# Designing a minibinder for a DUF4352 domain-containing protein

The target is a DUF4352 domain-containing protein from Lysinibacillus capsici.

Target sequence: MESFEFNKTIVKERVSTKANEGNKFLILNFNVINNGTEADELMKQRDGASLKAVYNDKYDYEVSVTLMDGDLHHENVRPLSTVKGFVAIEMPDKVVEASENISIFMEKEEDKVQINIR

Starting binder: SIADRRAPVEIDGVIFMLRPAQLQDLFTPVIRKRRDAEEAGDEKAYKYFNDLKYSIVDAHEEIKRM

Structure prediction before any mutation:
Amino acid sequence: MESFEFNKTIVKERVSTKANEGNKFLILNFNVINNGTEADELMKQRDGASLKAVYNDKYDYEVSVTLMDGDLHHENVRPLSTVKGFVAIEMPDKVVEASENISIFMEKEEDKVQINIR
Amino acid sequence: SIADRRAPVEIDGVIFMLRPAQLQDLFTPVIRKRRDAEEAGDEKAYKYFNDLKYSIVDAHEEIKRM
């Protein structure tokens, strides 16, 4: 993960999308590297928790798919290639503004990664 | 419900009335085909899929305004 930010709006080129009233996006920026021999789809699985945010060790917030360039849901990474993109997670303003911890959990196959962002 | 609303996307002269889930599902292959066109240096195909991308975005925004 390269960086993260909170914002009401995501803007890419001429397209913008706004979080629902009372919410903001947690935007996670990644450089995705495929060192393998097969094309890799980052976000194709929707029925499992492949990526989520957890607030206060208790409240789960899942990925919000956007219709935007750079949203990693729409990308696959060719072998020996890199893609820059983002993942958006919509959450209430009160969660964004609070002081309790937020952790990102990522799972792919048997690999599990936890990133503490706050 | 918003999920049942539909808005038009024109593809090769045919108008399809699509729900938000269908717009999302169509967006992915359009983005990938635009990338393929870019890598092939196919400017005509790139423009075609880039325009289609914006049509999908416009339809989704129209559903939101209903």
């Amino acid at each position: 993960m390269e960086s993260f930010e909170f914002n009401k709006t995501i803007v890419k080129e001429r397209v913008s999308t706004k979080a629902n009233e009372g919410n903001k996006f947690l935007i996670l920026n990644f450089n995705v590297i495929n060192n393998g021999t097969e094309a890799d789809e980052l976000m194709k699985q929707r029925d499992g928790a492949s990526l989520k945010a957890v607030y206060n060790d208790k409240y789960d917030y899942e990925v919000s798919v956007t219709l935007m360039d750079g949203d990693l849901h729409h990308e696959n990474v060719r072998p020996l290639s890199t893609v820059k993109g983002f993942v958006a997670i919509e959450m209430p303003d009160k969660v964004v503004e609070a002081s309790e911890n937020i952790s990102i959990f990522m799972e792919k196959e048997e690999d599990k990664v936890q990133i503490n962002i706050r | 419900s918003i999920a049942d609303r539909r808005a038009p996307v024109e593809i090769d002269g045919v108008i399809f009335m699509l729900r938000p889930a269908q717009l999302q599902d169509l967006f992915t292959p359009v983005i990938r085909k635009r990338r393929d066109a870019e890598e092939a240096g196919d400017e005509k195909a790139y423009k075609y899929f880039n325009d289609l991308k914006y049509s999908i975005v416009d339809a989704h925004e129209e559903i939101k305004r209903m």

All structures and binding effects here are predictions from modelled interfaces, not measurements.

## Round 1

With histidine in place of Thr28 and lysine in place of Arg35, does the binder gain or lose affinity? It is predicted to lose heavily against the starting design, which remains the reference for comparisons.

In the binder's first helix, Thr28 hydrogen-bonds to the target's His74, and Arg35 forms a salt bridge with its Glu75. The variant cannot be placed confidently; histidine's bulk or lysine's shorter reach could be responsible.

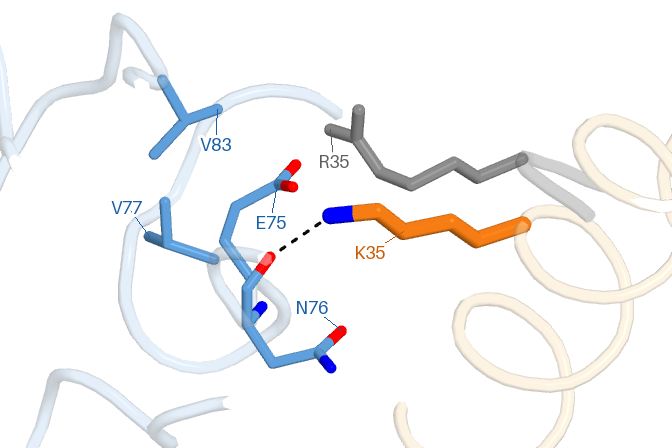
Lysine in place of Arg35 near the target's Glu75 and Asn76, with the old side chain gray, the new orange and target residues blue. In every panel, a dashed line is a polar contact in that particular model; the text counts only contacts that most of the models share.

## Round 2

Do glycine in place of Glu39 and glutamine in place of Glu61 do anything to binding? Not really: the prediction is about the same, so the reference stays.

Glycine gives up a salt bridge to the target's Arg78, apparently a dispensable one. In the second helix, position 61 only grazes the target's strand around Ser16, before and after.

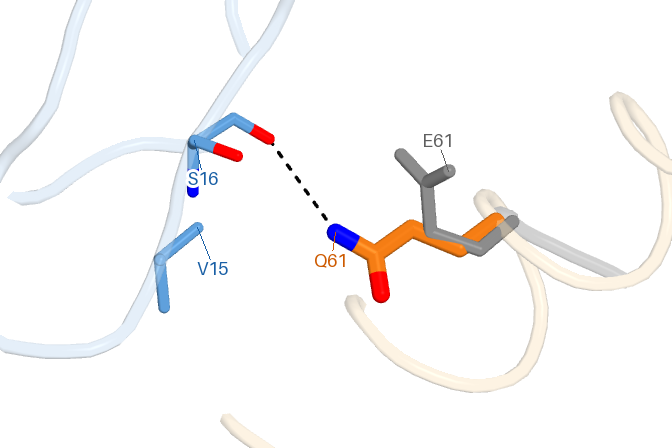
Glutamine in place of Glu61, beside the target's Val15 and Ser16.

## Round 3

Is the effect of tyrosine in place of Phe27 and leucine in place of His60 positive, negative or null? Strongly negative, in the prediction.

Phe27 nestles against the target's Leu67, Met68 and His74, and His60 also rests on Leu67. Both substitutions alter this largely nonpolar patch, and no reliable binding arrangement emerges.

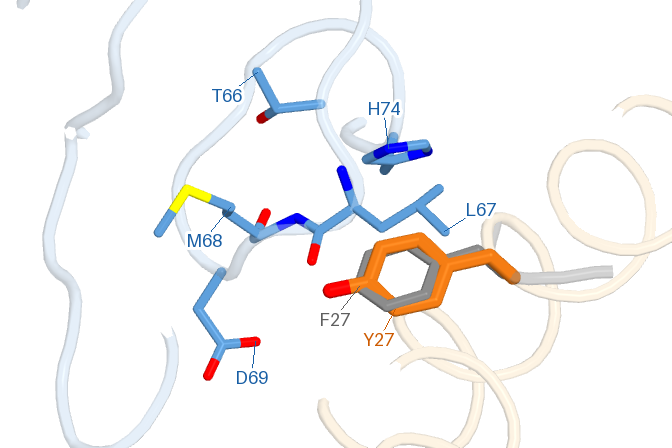
Tyrosine in place of Phe27, overlaid on the earlier pose near the target's Leu67, Met68 and His74.

## Round 4

Are threonine in place of Arg32, phenylalanine in place of Tyr54 and methionine in place of Asp58 likely to strengthen binding? No, they probably weaken it greatly.

Arg32 pairs with the target's Glu41 and hydrogen-bonds to its His74 backbone, a span threonine is unlikely to cover. Tyr54 hydrogen-bonds to the target's Glu13, while Asp58 has no lasting contact. With the variant's placement uncertain, no single cause stands out.

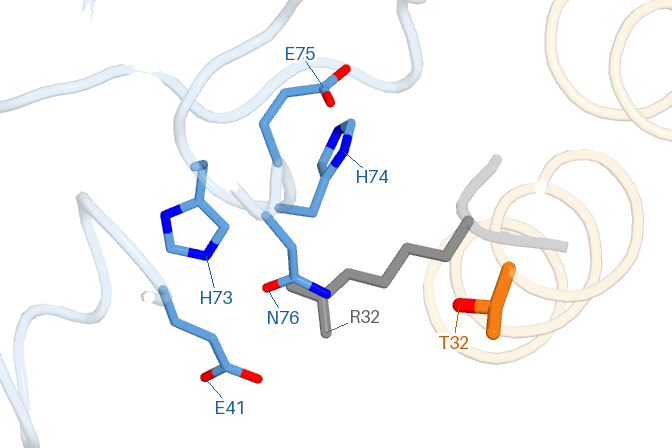
Threonine in place of Arg32, with the target's Glu41, His74 and Asn76.

## Round 5

Do alanine in place of Ile31, leucine in place of Arg34 and proline in place of Asp36 make a better, worse or equivalent binder? A much worse one is predicted.

Ile31 leans on the target's His74, while Arg34 and Asp36 form salt bridges with its Asp69 and Arg78. The variant, which docks unconvincingly, lacks both charges, and proline may distort the first helix.

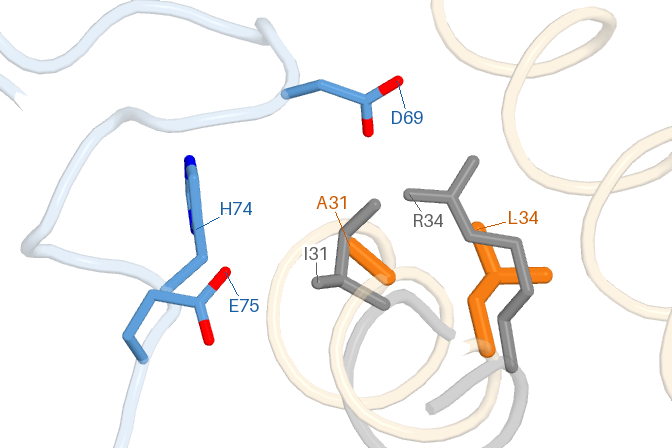
Alanine in place of Ile31 and leucine in place of Arg34, overlaid on the earlier pose by the target's Asp69 and His74.

## Round 6

What word describes binding with glutamate in place of both Asp25 and Asp36, and leucine in place of His60? Decline, and the predicted drop is steep.

Asp25 has no stable contact, and glutamate keeps the charge Asp36 offers the target's Arg78. Yet the model finds no dependable fit. Leucine at 60 recurs from round 3, making it a suspect.

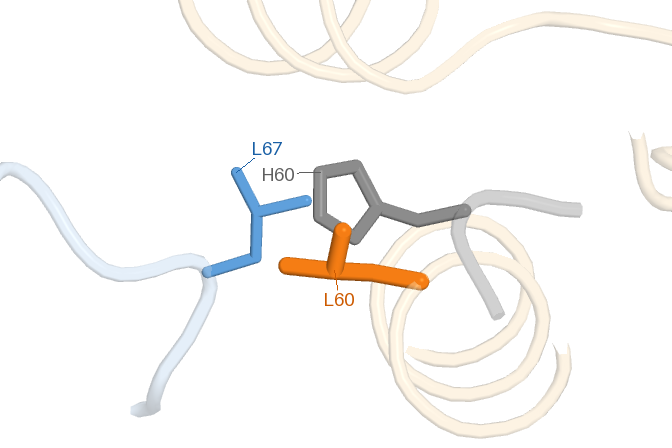
Leucine in place of His60, next to the target's Leu67.

## Round 7

With tyrosine in place of Gln24, lysine in place of Phe27 and glycine in place of Ile31, is affinity gained or lost? Much is lost, according to the model.

The original side chains cover the target's Val65, Leu67, Met68 and His74. Lysine brings charge to this patch and glycine removes a side chain, which may explain why the binder finds no clear position.

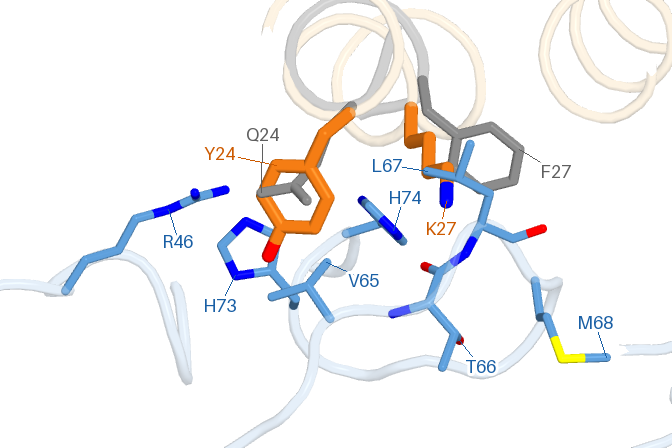
Tyrosine in place of Gln24 and lysine in place of Phe27, overlaid on the earlier pose around the target's Val65 and Leu67.

## Round 8

Do tyrosine in place of Phe27 and alanine in place of Arg35 affect binding at all? Yes, they are predicted to weaken it sharply.

Tyr27 keeps phenylalanine's contacts and adds hydrogen bonds to the target's backbone at Met68 and Asp69, but Ala35 loses the salt bridge to its Glu75. That loss, or the cost of burying a hydroxyl, may outweigh the new bonds.

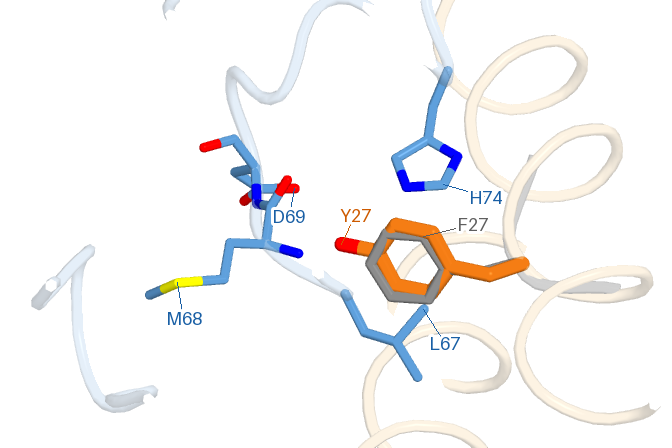
Tyrosine in place of Phe27, among the target's Leu67, Met68, Asp69 and His74.

## Round 9

Is the effect of glutamate in place of Asp25 and tyrosine in place of Phe27 positive, negative or null? The computed effect is very negative.

The complex is poorly defined. Because Asp25 has no regular partner on the target, suspicion falls on the tyrosine, whose hydroxyl may suit the Leu67 and Met68 patch poorly.

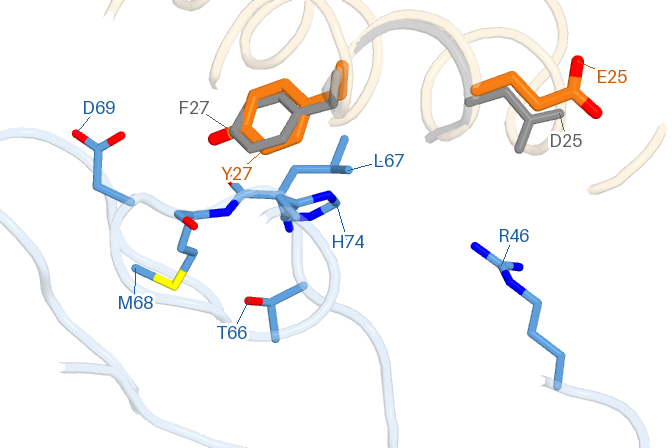
Glutamate in place of Asp25 and tyrosine in place of Phe27, overlaid on the earlier pose with the target's Arg46, Leu67 and Met68.

## Round 10

Is tyrosine in place of both Phe27 and Arg32, with histidine in place of Arg34, likely to strengthen binding? No, far weaker binding is expected.

Besides altering the ring at 27, this removes the arginines paired with the target's Glu41 and Asp69. Neither replacement is reliably positive, and no credible placement results.

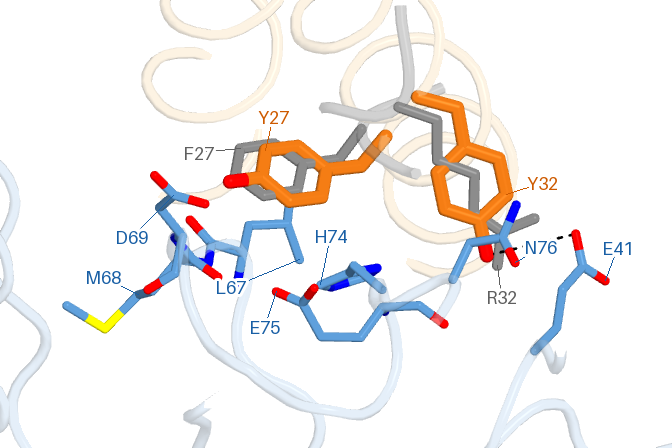
Tyrosine in place of Phe27 and Arg32, near the target's Glu41, Leu67 and His74.

## Round 11

Is the binder better, worse or equivalent with glutamate in place of Arg32 and asparagine in place of Lys64? Far worse, by prediction.

Lys64 only brushes the target's Thr17, so the likelier cause is losing Arg32 and setting an acid opposite the target's Glu41. Uncertain docking leaves this an inference.

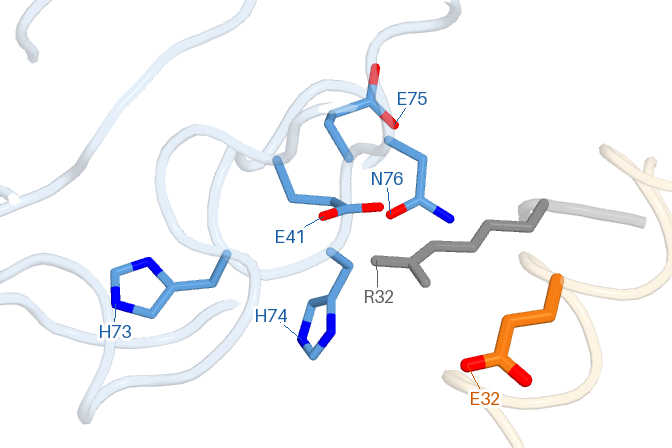
Glutamate in place of Arg32, near the target's Glu41 and His74.

## Round 12

What follows from glutamate in place of Lys33 and leucine in place of His60? Decline, predicted to be large.

Lys33 makes no consistent target contact, and leucine at 60 again accompanies an unresolved complex. Histidine may fit the target's Leu67 better, though the contacts do not show why.

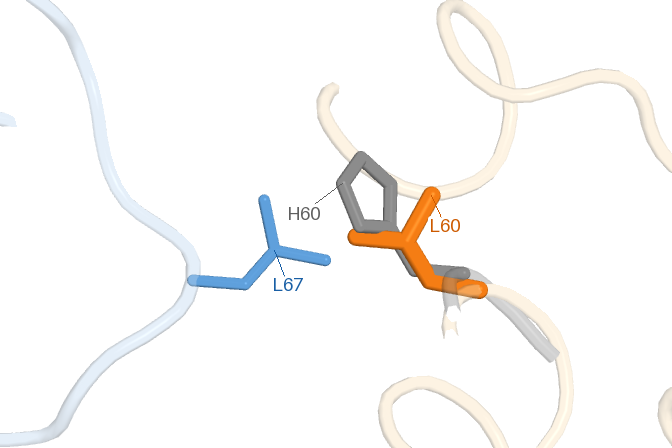
Leucine in place of His60, with the target's Leu67.

## Round 13

Does affinity rise or fall with asparagine in place of Gln24 and tryptophan in place of Arg34? It falls a long way in the model.

Asparagine may be too short to follow Gln24 across the target's Val65 and Leu67, and tryptophan cannot form a salt bridge with its Asp69. Where the variant would sit is unclear.

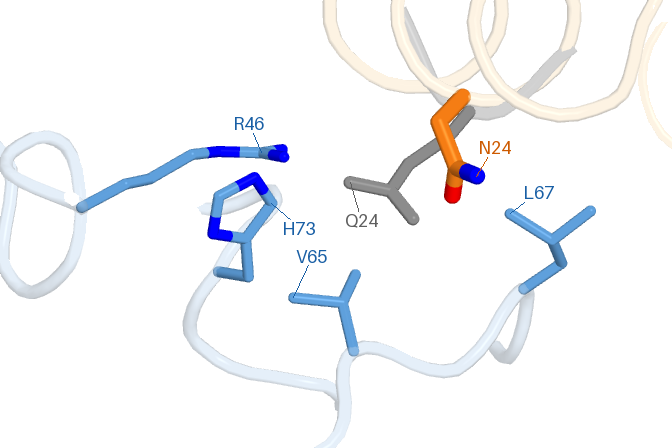
Asparagine in place of Gln24, overlaid on the earlier pose by the target's Val65 and Leu67.

## Round 14

Do methionine in place of Phe27 and leucine in place of Glu61 change binding? Yes, they severely weaken predicted binding, leaving the starting design as the reference.

Glu61 hardly reaches the target. Methionine is nonpolar but lacks a flat ring, so the absence of a trustworthy fit suggests that shape matters against the target's Leu67, Met68 and His74.

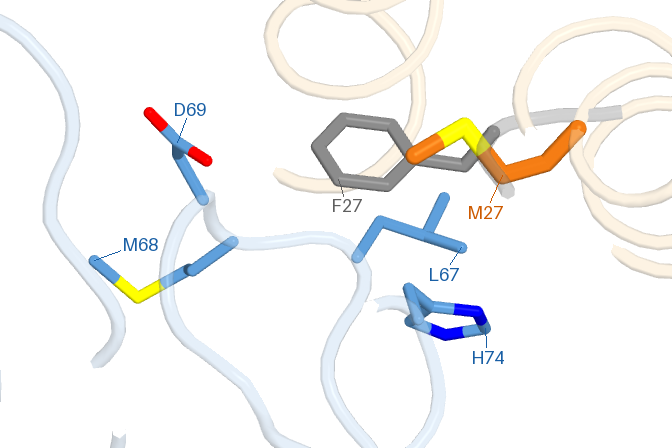
Methionine in place of Phe27, beside the target's Leu67, Met68 and His74.

## Round 15

Is the effect of phenylalanine in place of Tyr54 and alanine in place of Val57 positive, negative or null? Positive, the model predicts, and this variant becomes the reference.

Phe54 gives up the hydrogen bond to the target's Glu13 but still lies against its Val15, which Ala57 touches only lightly. Elsewhere, the binder's Glu61 gains a hydrogen bond to Thr17, and its Glu39 and Lys53 settle against Arg78 and Asp69. The smaller side chains may let the second helix sit closer, though neither earns the credit alone.

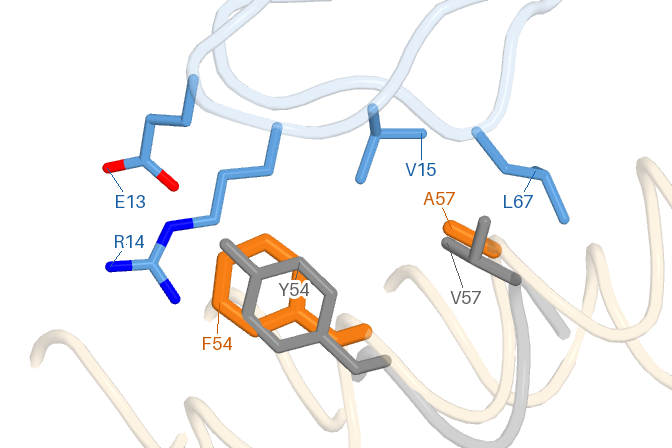
Phenylalanine in place of Tyr54 and alanine in place of Val57, around the target's Glu13 and Val15.

## Round 16

Are asparagine in place of Ile31, histidine in place of Lys53 and methionine in place of Asp58 likely to strengthen binding? Yes, improvement is predicted, and all three carry forward.

Where isoleucine simply touched the target's His74, Asn31 hydrogen-bonds to that residue's backbone and to Glu75. Met58 makes nonpolar contact with the target's Val15, which aspartate only skimmed. His53 stays against the target's Asp69 but loses lysine's salt bridges to it and Glu13. The binder's Arg35 now pairs with Asp69, while it and Arg32 lose contacts with Asn76. The gain cannot be divided among the substitutions.

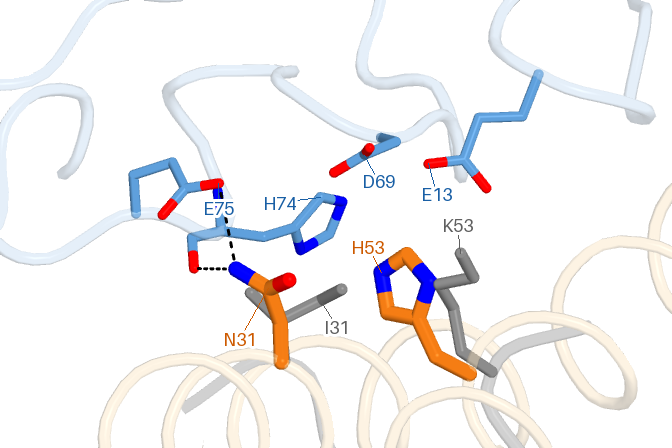
Asparagine in place of Ile31 and histidine in place of Lys53, with the target's Glu13, Asp69, His74 and Glu75.

## What the predictions favor

The best design combines the substitutions of rounds 15 and 16. Its interface is modelled confidently, and its predicted binding is far better than at the start.

Final binder: SIADRRAPVEIDGVIFMLRPAQLQDLFTPVNRKRRDAEEAGDEKAYKYFNDLHFSIAMAHEEIKRM

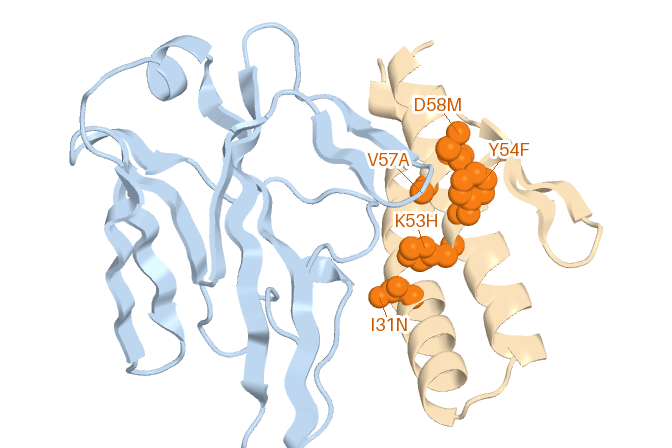
The final complex, with the target pale blue, the binder pale orange and substituted side chains as orange spheres.

Against the target's Val65, Leu67, Met68 and His74, the predictions favor keeping the binder's Gln24, Phe27, Thr28 and His60. They also favor polar partners for this stretch: Asn31 for the His74 backbone and Glu75, Arg34 and Arg35 for Asp69 and Glu75, and an acid at 36 for Arg78.

Along the target's strand, nonpolar Phe54, small Ala57 and flexible Met58 suit Val15, while the binder's Glu61 and Lys64 hydrogen-bond to Thr17. Salt bridges from binder positions 39 and 53 appear expendable.

The predictions discourage tyrosine, lysine or methionine at 27, leucine at 60, proline within the first helix, and replacing the arginines at 32, 34 or 35, although Arg32 has no steady contact in the final model. Since substitutions always came in groups, each preference is an inference.